# Shaping a helical minibinder for an SRPBCC domain protein

A phenylalanine sits in a loop at the binding site of an SRPBCC domain-containing protein from Euzebya sp. Beside it is a methionine, and the site also takes in an arginine-rich helix and a patch of strands and loops. Every structure and every change in binding described here comes from computation, not measurement.

Target sequence: MPVDPHEAPVEVEVEVGCSPDHAWRLWTERMDVWWPPGKSVAGGDAEVVVEARPGGRIYERTPDGVEHDWGRVVATDPPHRIAFTWHLMFDAADATDVEVTFTPIADGTRVRVVHTGWDRLARERGTDVAAQRRDRNRAGWTAVTAAFRAAAGD

Starting binder: MLKAFFDELEKLVEEGKIDKEELEKIFDSFMKALKEKMKSPGLSPAEKSKIRYEMRKLEFRQEEFLDILEKR

Computed backbone of the complex, before any changes:
């Protein structure tokens, strides 16, 4: 049986002019600076936090102190790789998987997002739900990585 | 609580047993209830933040289901 194309990985990448170490720190330590305000679930006033270690949380905190988990860090290989589960406002049981890599290139760093787990989501929620969420996340990562590139300065 | 509701609605959408107009009415009803809850006197900022978060979850699920129905 051919693989359903709506279950294929989402793959998005940008190139930035800084080192992998700088890109890693911008991603993991300053997400609250570059994450687009419209992409936070609670709204633009929320602080975004990444605990960049296995078992760490990725979450937003409102000015009122309420925290909402987005996912959990599974593995890190600083400054080249962070892998985490991703569920945003959905149930953590429906989480999908994201890998972000920071690969040196001639004049900077290639930052690549690979988002998988759509086959598992399709089994749990149905192919239509999984396809819709996959498409929404592809558009979201496209916008998010563009914001990251802008914040990386160049 | 909302999980069981979304699970049942999801099933109706998958089985083609609900149309766009019916779906919109259901989500409008729940959104109205949350807006009224937000107006309650004595809510702390944290309580308001939690209600606002639930409203956003409804918005995302509504968009998800409407998009699915539109593509059929």
């Amino acid at each position: 049986m051919p693989v359903d194309p709506h279950e294929a990985p989402v793959e998005v990448e940008v190139e930035v002019g800084c080192s992998p170490d700088h890109a890693w720190r911008l991603w993991t330590e300053r997400m609250d600076v570059w994450w687009p305000p419209g992409k936070s679930v609670a709204g633009g006033d929320a602080e975004v936090v990444v605990e960049a270690r296995p078992g760490g949380r990725i979450y937003e905190r409102t000015p009122d102190g309420v925290e909402h988990d987005w996912g959990r860090v599974v593995a890190t290989d600083p400054p080249h790789r962070i892998a985490f589960t991703w569920h945003l406002m959905f149930d953590a049981a429906d989480a999908t998987d994201v890998e972000v890599t920071f690969t040196p290139i001639a004049d900077g760093t290639r930052v690549r997002v690979v988002h998988t787990g759509w086959d598992r989501l399709a089994r749990e929620r149905g192919t239509d739900v999984a396809a819709q969420r996959r498409d929404r996340n592809r558009a979201g990562w496209t916008a998010v990585t563009a914001a990251f590139r802008a914040a990386a300065g160049d | 609580m909302l999980k069981a509701f979304f699970d049942e609605l999801e099933k109706l959408v998958e089985e083609g047993k609900i149309d766009k107009e019916e779906l919109e009415k259901i989500f409008d009803s729940f959104m109205k209830a949350l807006k009224e809850k937000m107006k309650s006197p004595g809510l702390s900022p944290a309580e308001k933040s939690k209600i606002r978060y639930e409203m956003r979850k409804l918005e995302f699920r509504q968009e998800e289901f409407l998009d699915i129905l539109e593509k059929r």

The 72-residue binder uses its first helix (including positions 3 to 14) to reach target Asp91 and Arg125. Its third helix (positions 45 to 71) runs from target Asp64, past Met89 and Phe90, to Arg133 and Arg136. All mutations are in the binder, and each variant is compared with the running best, initially the starting design.

## Lys3Gln, Ser49Thr, Phe60Met, Arg61Lys

What do these fairly mild swaps do? The predicted effect is negative. Thr49 gains a hydrogen bond to target Asp64, and Met60 and Lys61 still touch target Met89 and Phe90, respectively. Gln3, however, gives up the salt bridge to target Asp91, which may contribute to the loss.

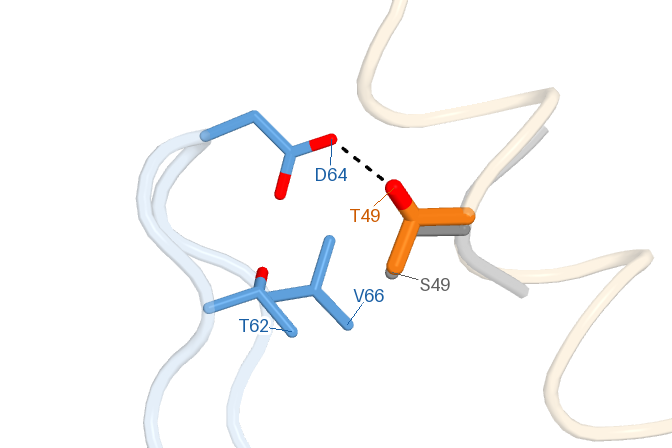
Ser49Thr beside target Thr62, Asp64 and Val66, with the old side chain gray, the new one orange and target residues blue. Here and below, any dashes link polar atoms that lie close in one sampled model; the text goes by what most predictions agree on, which may be fewer bonds.

## Lys3Pro, Phe60Tyr

How do a proline and an added hydroxyl fare? The pair is predicted to be harmless, with no clear gain. Pro3 leaves target Asp91, while Tyr60 keeps target Met89 and reaches Arg136. Either the lost salt bridge is dispensable or the new contact offsets it. The starting design stays.

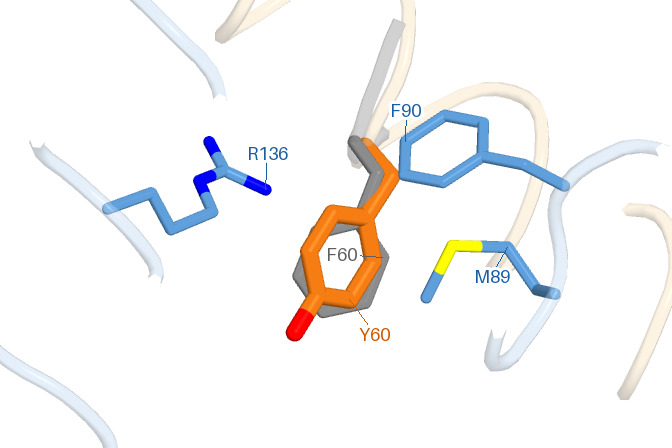
Phe60Tyr with target Met89, Phe90 and Arg136.

## Ser49Glu, Arg61Glu

What if the third helix gains two acids? The variant is predicted to bind far worse, and it has no reliable pose. Glu49 would plausibly repel target Asp64, and Glu61 may be a poor partner for target Phe90, against which Arg61 rests.

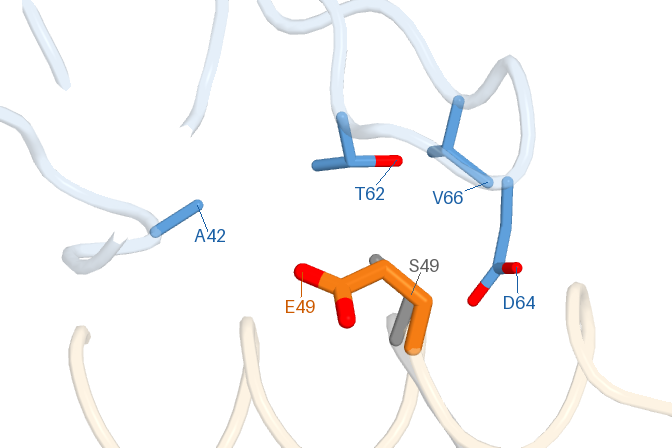
Ser49Glu near target Thr62, Asp64 and Val66.

## Asp7His, Arg56Asn, Glu63Ile, Glu64Arg

And if three acids go, along with an arginine? The predicted effect is strongly negative, with the binder's placement uncertain. Asp7, Glu63 and Glu64 pair with target Arg125, Arg136 and Arg133, respectively. Removing them and facing that helix with another arginine probably replaces attraction with repulsion.

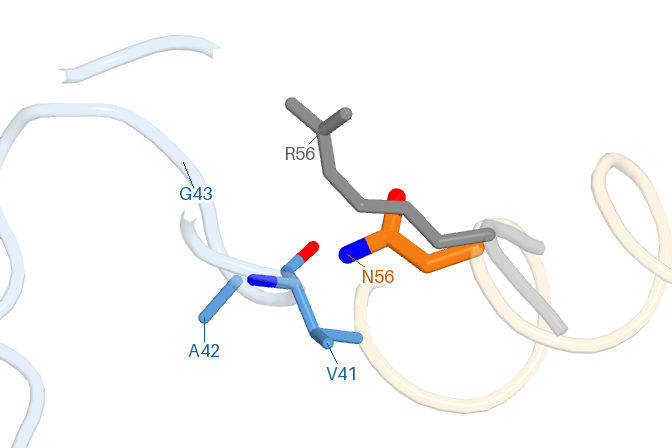
Arg56Asn, laid onto the earlier pose, near target Val41, Ala42 and Gly43.

## Ala46Gln, Ser49Thr

What comes of enlarging two small residues early in the third helix? This variant is predicted to bind better and becomes the running best. Ala46 and Ser49 only graze the target. Gln46 now hydrogen-bonds to the backbone of target Asp64 and lies against Val66, while Thr49 bonds to Asp64 and packs against Thr62 and Val66. Binder Tyr53 also gains a hydrogen bond to target Glu60. Both new residues offer a polar group plus extra carbon, which seems to suit this mixed patch.

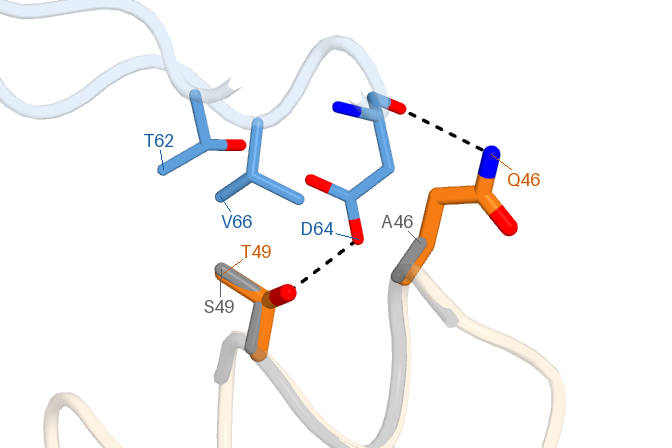
Ser49Thr and Ala46Gln with target Thr62, Asp64 and Val66.

## Gln46Tyr, Glu63Gln

How do a ring at 46 and an amide at 63 compare? They are predicted to be harmful. Tyr46 rests on target Gly65 and Val66 without the hydrogen bonds to Asp64, and neutral Gln63 loses the salt bridge to target Arg136. Either loss could be responsible.

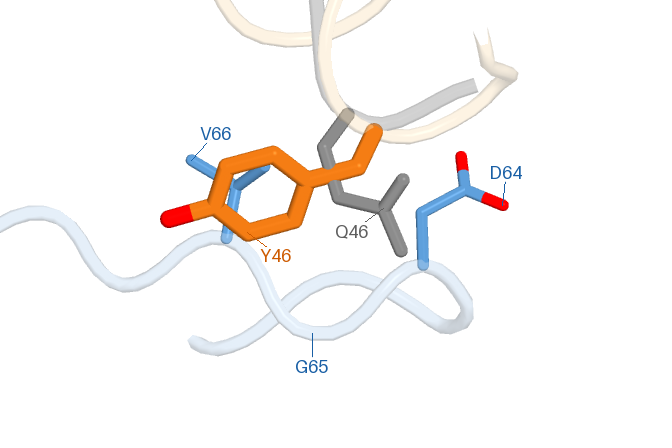
Gln46Tyr with target Asp64, Gly65 and Val66.

## Tyr53Ile, Lys57Ile, Arg61Tyr, Glu64Lys

What happens when the middle of the third helix is rewritten? Predicted binding is much worse, and no dependable pose emerges. Ile53 may be too short to cover the patch that Tyr53 spans, from target Val41 to His68. Lys64 also puts a positive charge where Glu64 pairs with target Arg133.

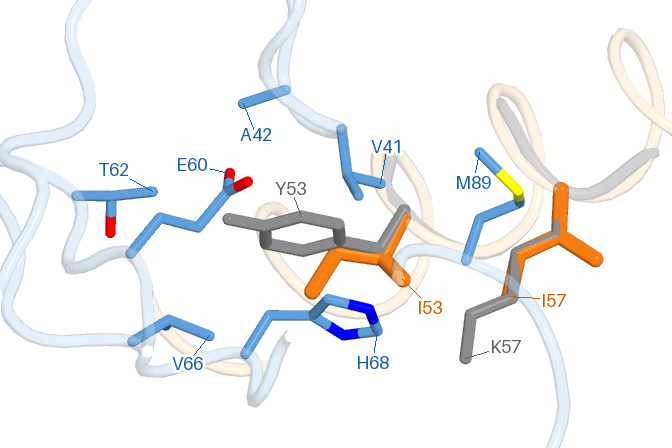
Tyr53Ile and Lys57Ile, laid onto the earlier pose, near target Val41, Glu60, His68 and Met89.

## Glu10Arg, Gln46Arg, Lys50Gln, Glu64Arg

What do three new arginines and a glutamine bring? The predicted effect is sharply negative, leaving the pose unresolved. Glu10 and Glu64 form salt bridges with target Arg125 and Arg133, so reversing both charges is a likely cause.

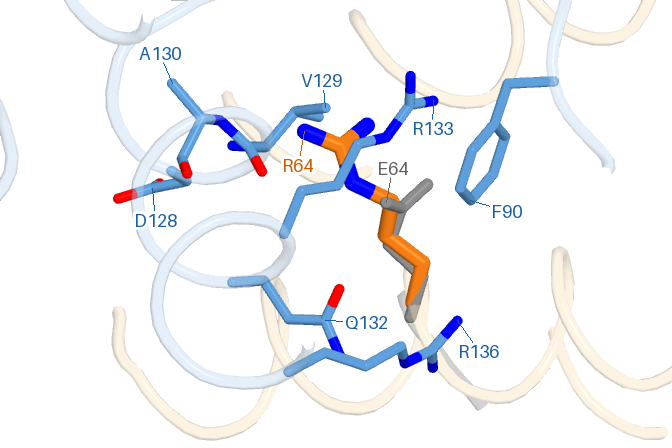
Glu64Arg, laid onto the earlier pose, near target Gln132, Arg133 and Arg136.

## Thr49His, Lys57Leu, Asp67Tyr, Arg72Tyr

How does the binder respond to three rings and a leucine? It is predicted to bind far worse. Leu57 reaches target Phe90, and Tyr67 lies against Asp128 and Gln132. But His49 loses the hydrogen bond to target Asp64, binder Gln46 and Tyr53 lose hydrogen bonds to the same patch, and the terminal Tyr72 replaces a salt bridge to target Asp128 with a hydrogen bond. The added packing apparently cannot compensate.

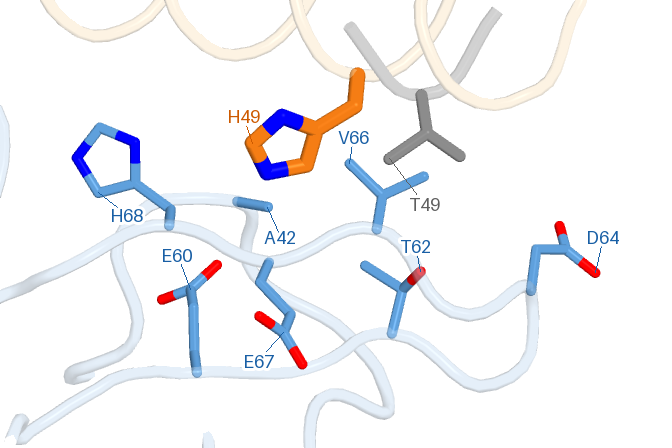
Thr49His with target Thr62, Asp64, Val66 and His68.

## Lys3Arg, Pro45Ser, Phe60Tyr, Asp67Glu

What follows from these scattered mutations? Predicted binding is about unchanged, so the running best stays. Ser45 hydrogen-bonds to target Asp64, and the longer Glu67 bonds to target Gln132 and pairs with Arg136. Tyr60 keeps target Met89, while Arg3 misses Asp91. Gains and losses may cancel.

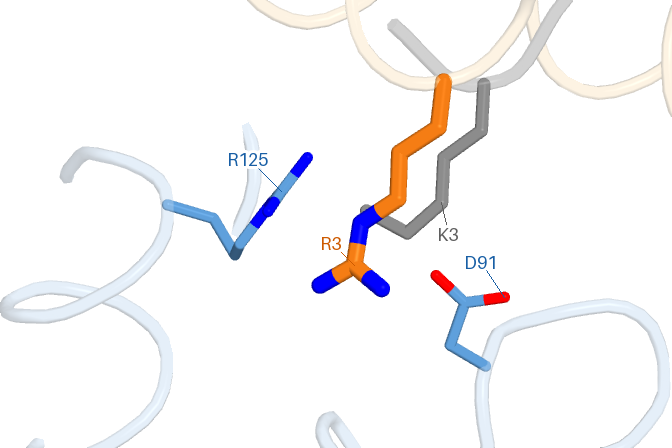
Lys3Arg near target Asp91 and Arg125.

## Phe60Met, Glu64Asp

What if a ring goes and an acid shortens? The pair is predicted to be very harmful. Met60 keeps target Met89 and adds Arg136, while Asp64 of the binder switches its salt bridge from target Arg133 to Arg136. The ring or the acid's reach may matter, but the contacts do not explain so large a drop.

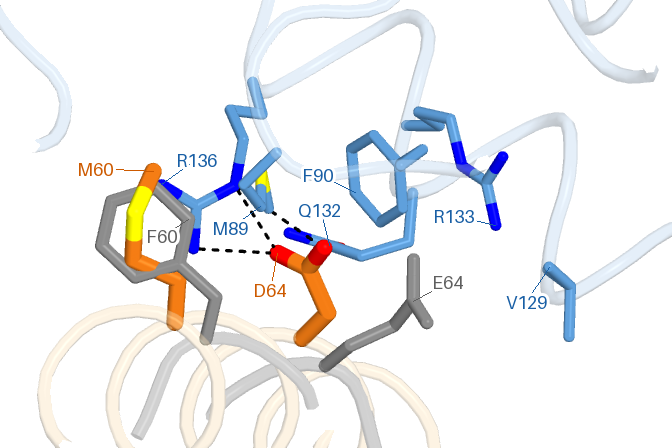
Glu64Asp and Phe60Met with target Met89, Arg133 and Arg136.

## Glu10Ala, Lys57Arg, Glu63Lys, Glu64Tyr

Where does replacing three glutamates and a lysine lead? The variant is predicted to bind worse. Arg57 gains a salt bridge to target Asp91, and Tyr64 packs against Phe90 and the target helix. Yet the glutamates' bridges to target Arg125, Arg133 and Arg136 vanish, which probably outweighs those gains.

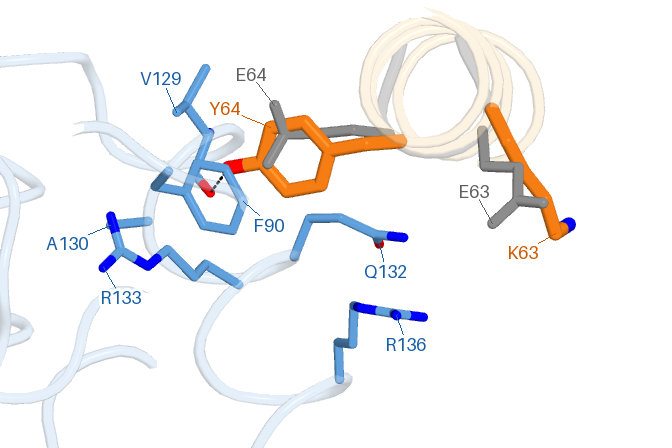
Glu64Tyr and Glu63Lys near target Phe90, Arg133 and Arg136.

## Glu10Asp, Tyr53Trp, Arg56Trp, Lys57Trp

What does a cluster of tryptophans do, alongside a shorter acid? The predicted effect is heavily negative, and the binder cannot be placed with confidence. Such large rings may crowd the surface around target Val41 and His68, and Asp10 has less reach toward target Arg125.

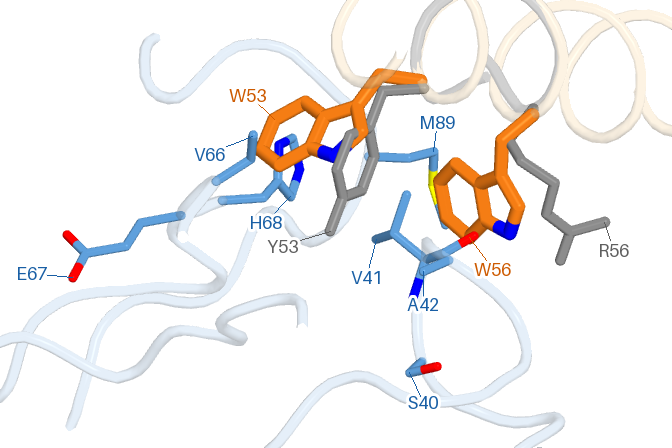
Tyr53Trp and Arg56Trp, laid onto the earlier pose, near target Val41, Ala42 and His68.

## Lys3Arg, Tyr53Met, Arg56Asn, Arg61Phe

What results when two arginines and a tyrosine go and an arginine arrives at 3? The predicted effect is positive, and this becomes the running best. Phe61 keeps the contact with target Phe90 without placing a positive charge near Arg125 and Arg133. Asn56 hydrogen-bonds to the backbone of target Ala42 as well as Val41. Met53 covers less than tyrosine but retains target Val41, Ala42 and Val66, and Arg3 pairs with Asp91.

Elsewhere, binder Glu10 takes over target Arg133 from Glu64, and Glu14 bonds to the backbone of target Thr127. Reduced repulsion is a plausible contributor, though no mutation is tested alone.

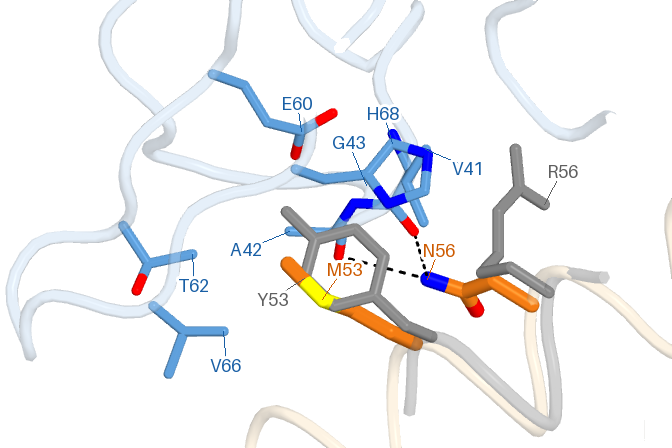
Tyr53Met and Arg56Asn with target Val41, Ala42 and Val66.

## Arg3Lys, Glu14Leu, Glu63Tyr, Asp67Thr

What is the effect of three neutral residues in place of acids, with lysine back at 3? It is predicted to be harmful. Glu14 hydrogen-bonds to the backbone of target Thr127, Asp128 and Val129, whereas Leu14 can only pack there. Thr67 drops Asp67's links to target Gln132 and Arg136, Tyr63 finds no lasting partner, and Lys3 shifts its salt bridge to target Asp94. The lost polar contacts seem the likeliest cause.

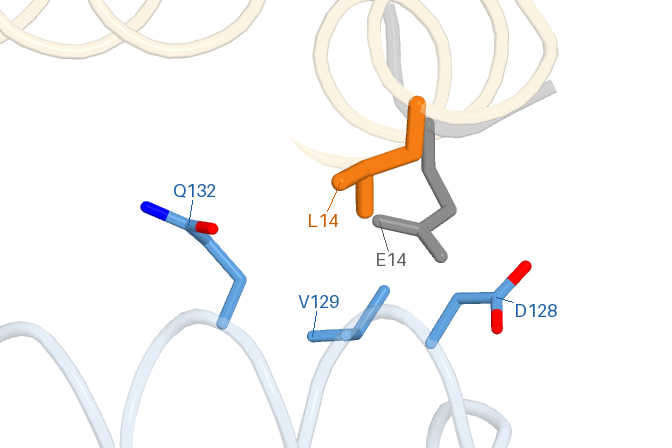
Glu14Leu, with the old binder laid onto the new pose, near target Asp128, Val129 and Gln132.

## Glu10Asp, Lys50Glu, Lys57Ile, Phe60Tyr

How does this mix across both helices fare? It is predicted to bind much worse. Glu50 still touches target Val66, Ile57 adds Met89, and Tyr60 hydrogen-bonds to Arg136. However, Asp10 keeps only target Arg125, losing Arg133 and Val129, and binder Glu14 loses backbone bonds. The shorter acid may loosen the first helix's hold.

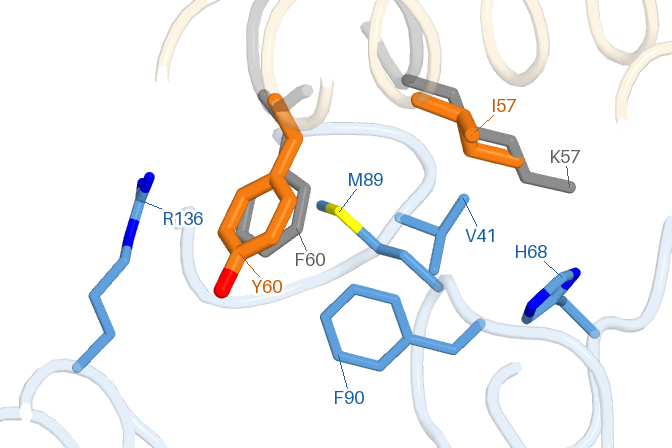
Phe60Tyr and Lys57Ile with target Val41, Met89, Phe90 and Arg136.

## Glu14Val, Glu15Lys, Asp19Thr, Met53Tyr

What if tyrosine returns while three acids leave? Predicted binding falls steeply. Tyr53 recovers its broad contacts and its hydrogen bond to target Glu60, and positions 15 and 19 stay off the target. Suspicion falls on Val14, which forfeits the backbone bonds and only brushes the target helix.

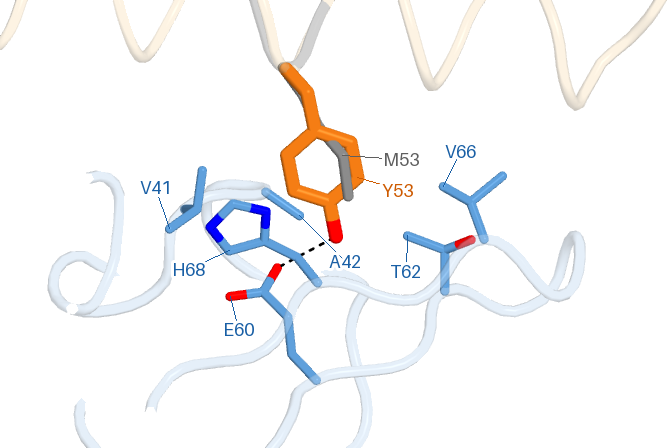
Met53Tyr with target Val41, Glu60, Val66 and His68.

## Glu10Leu, Glu63Leu, Ile68Glu, Arg72Asn

What happens when charged and hydrophobic positions are reshuffled? The variant is predicted to bind far worse, with no trustworthy pose. Leu10 cannot form salt bridges with target Arg125 and Arg133, nor Asn72 with Asp128. Glu68 would also put an acid near target Asp128, where isoleucine packs against it and Val129.

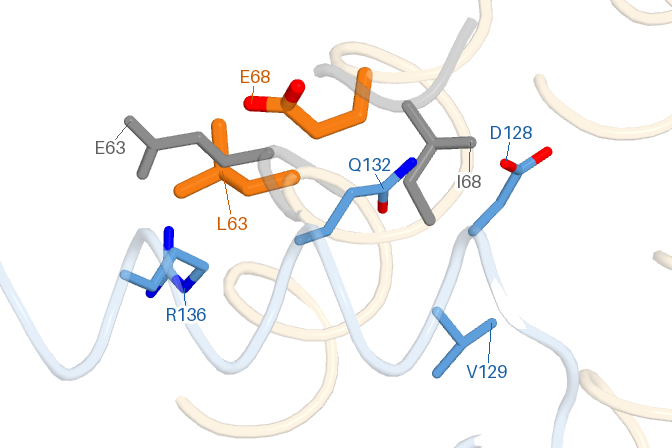
Ile68Glu and Glu63Leu near target Asp128, Val129 and Arg136.

## Glu14Leu, Phe61Met

How do leucine and methionine serve here? They are predicted to be very harmful. Leu14 again lacks the bonds to the target backbone, and Met61 loses contact with target Phe90. Both losses may count, since the pair is not separated.

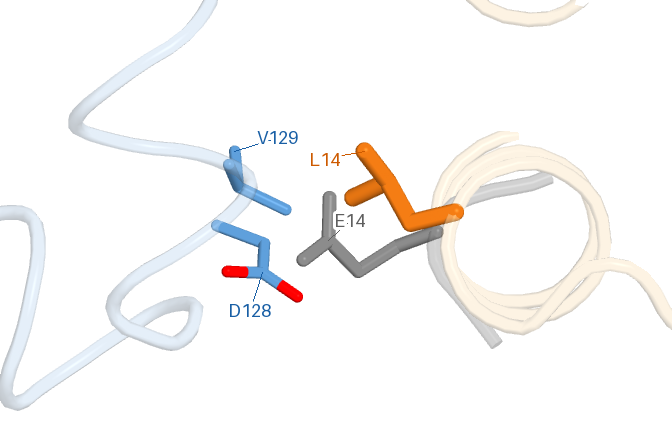
Glu14Leu, with the old binder laid onto the new pose, near target Asp128 and Val129.

## The resulting design

The best design overall carries Lys3Arg, Ala46Gln, Ser49Thr, Tyr53Met, Arg56Asn and Arg61Phe. It is predicted to bind far better than the start, with a confidently modelled interface.

Final binder: MLRAFFDELEKLVEEGKIDKEELEKIFDSFMKALKEKMKSPGLSPQEKTKIRMEMNKLEFFQEEFLDILEKR

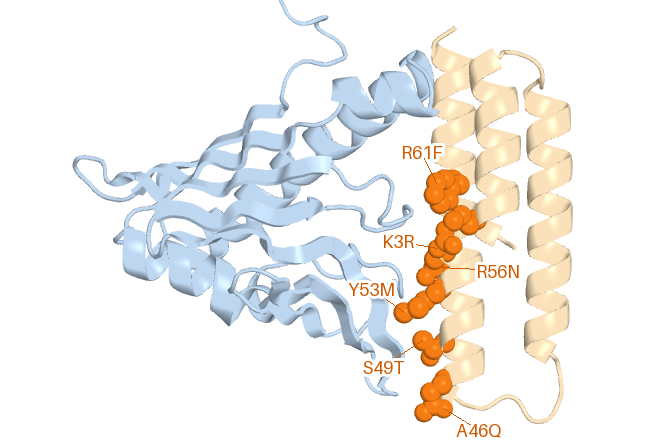
The final complex, with the target pale blue, the binder pale orange and side chains that differ from the start as orange spheres.

## What this target wants from a binder

The predictions favor acids facing the target's arginine-rich helix. Binder Asp7 and Glu10 meet Arg125, Glu10 also meets Arg133, Glu64 and Asp67 meet Arg136, and Glu14 bonds to the backbone at the helix's start. Every variant that alters Glu10, Glu14 or Glu64 is predicted to bind worse, though always with other mutations present. Binder Arg3, Lys71 and Arg72 answer target Asp91, Asp135 and Asp128, respectively.

Hydrophobic contact comes from binder Phe60 and Phe61 at the target's Met89–Phe90 loop, Met53 at Val41 and Val66, and Ile68 at Val129. Neutral polar side chains suit the rest: Gln46 and Thr49 at target Asp64, and Asn56 at the backbone of Val41 and Ala42.

The predictions argue against positive charges facing the arginines, shortened acids at binder positions 10 and 64, acids at 49 and 68, clustered bulky rings around 53, and trading hydrogen bonds or salt bridges for packing alone.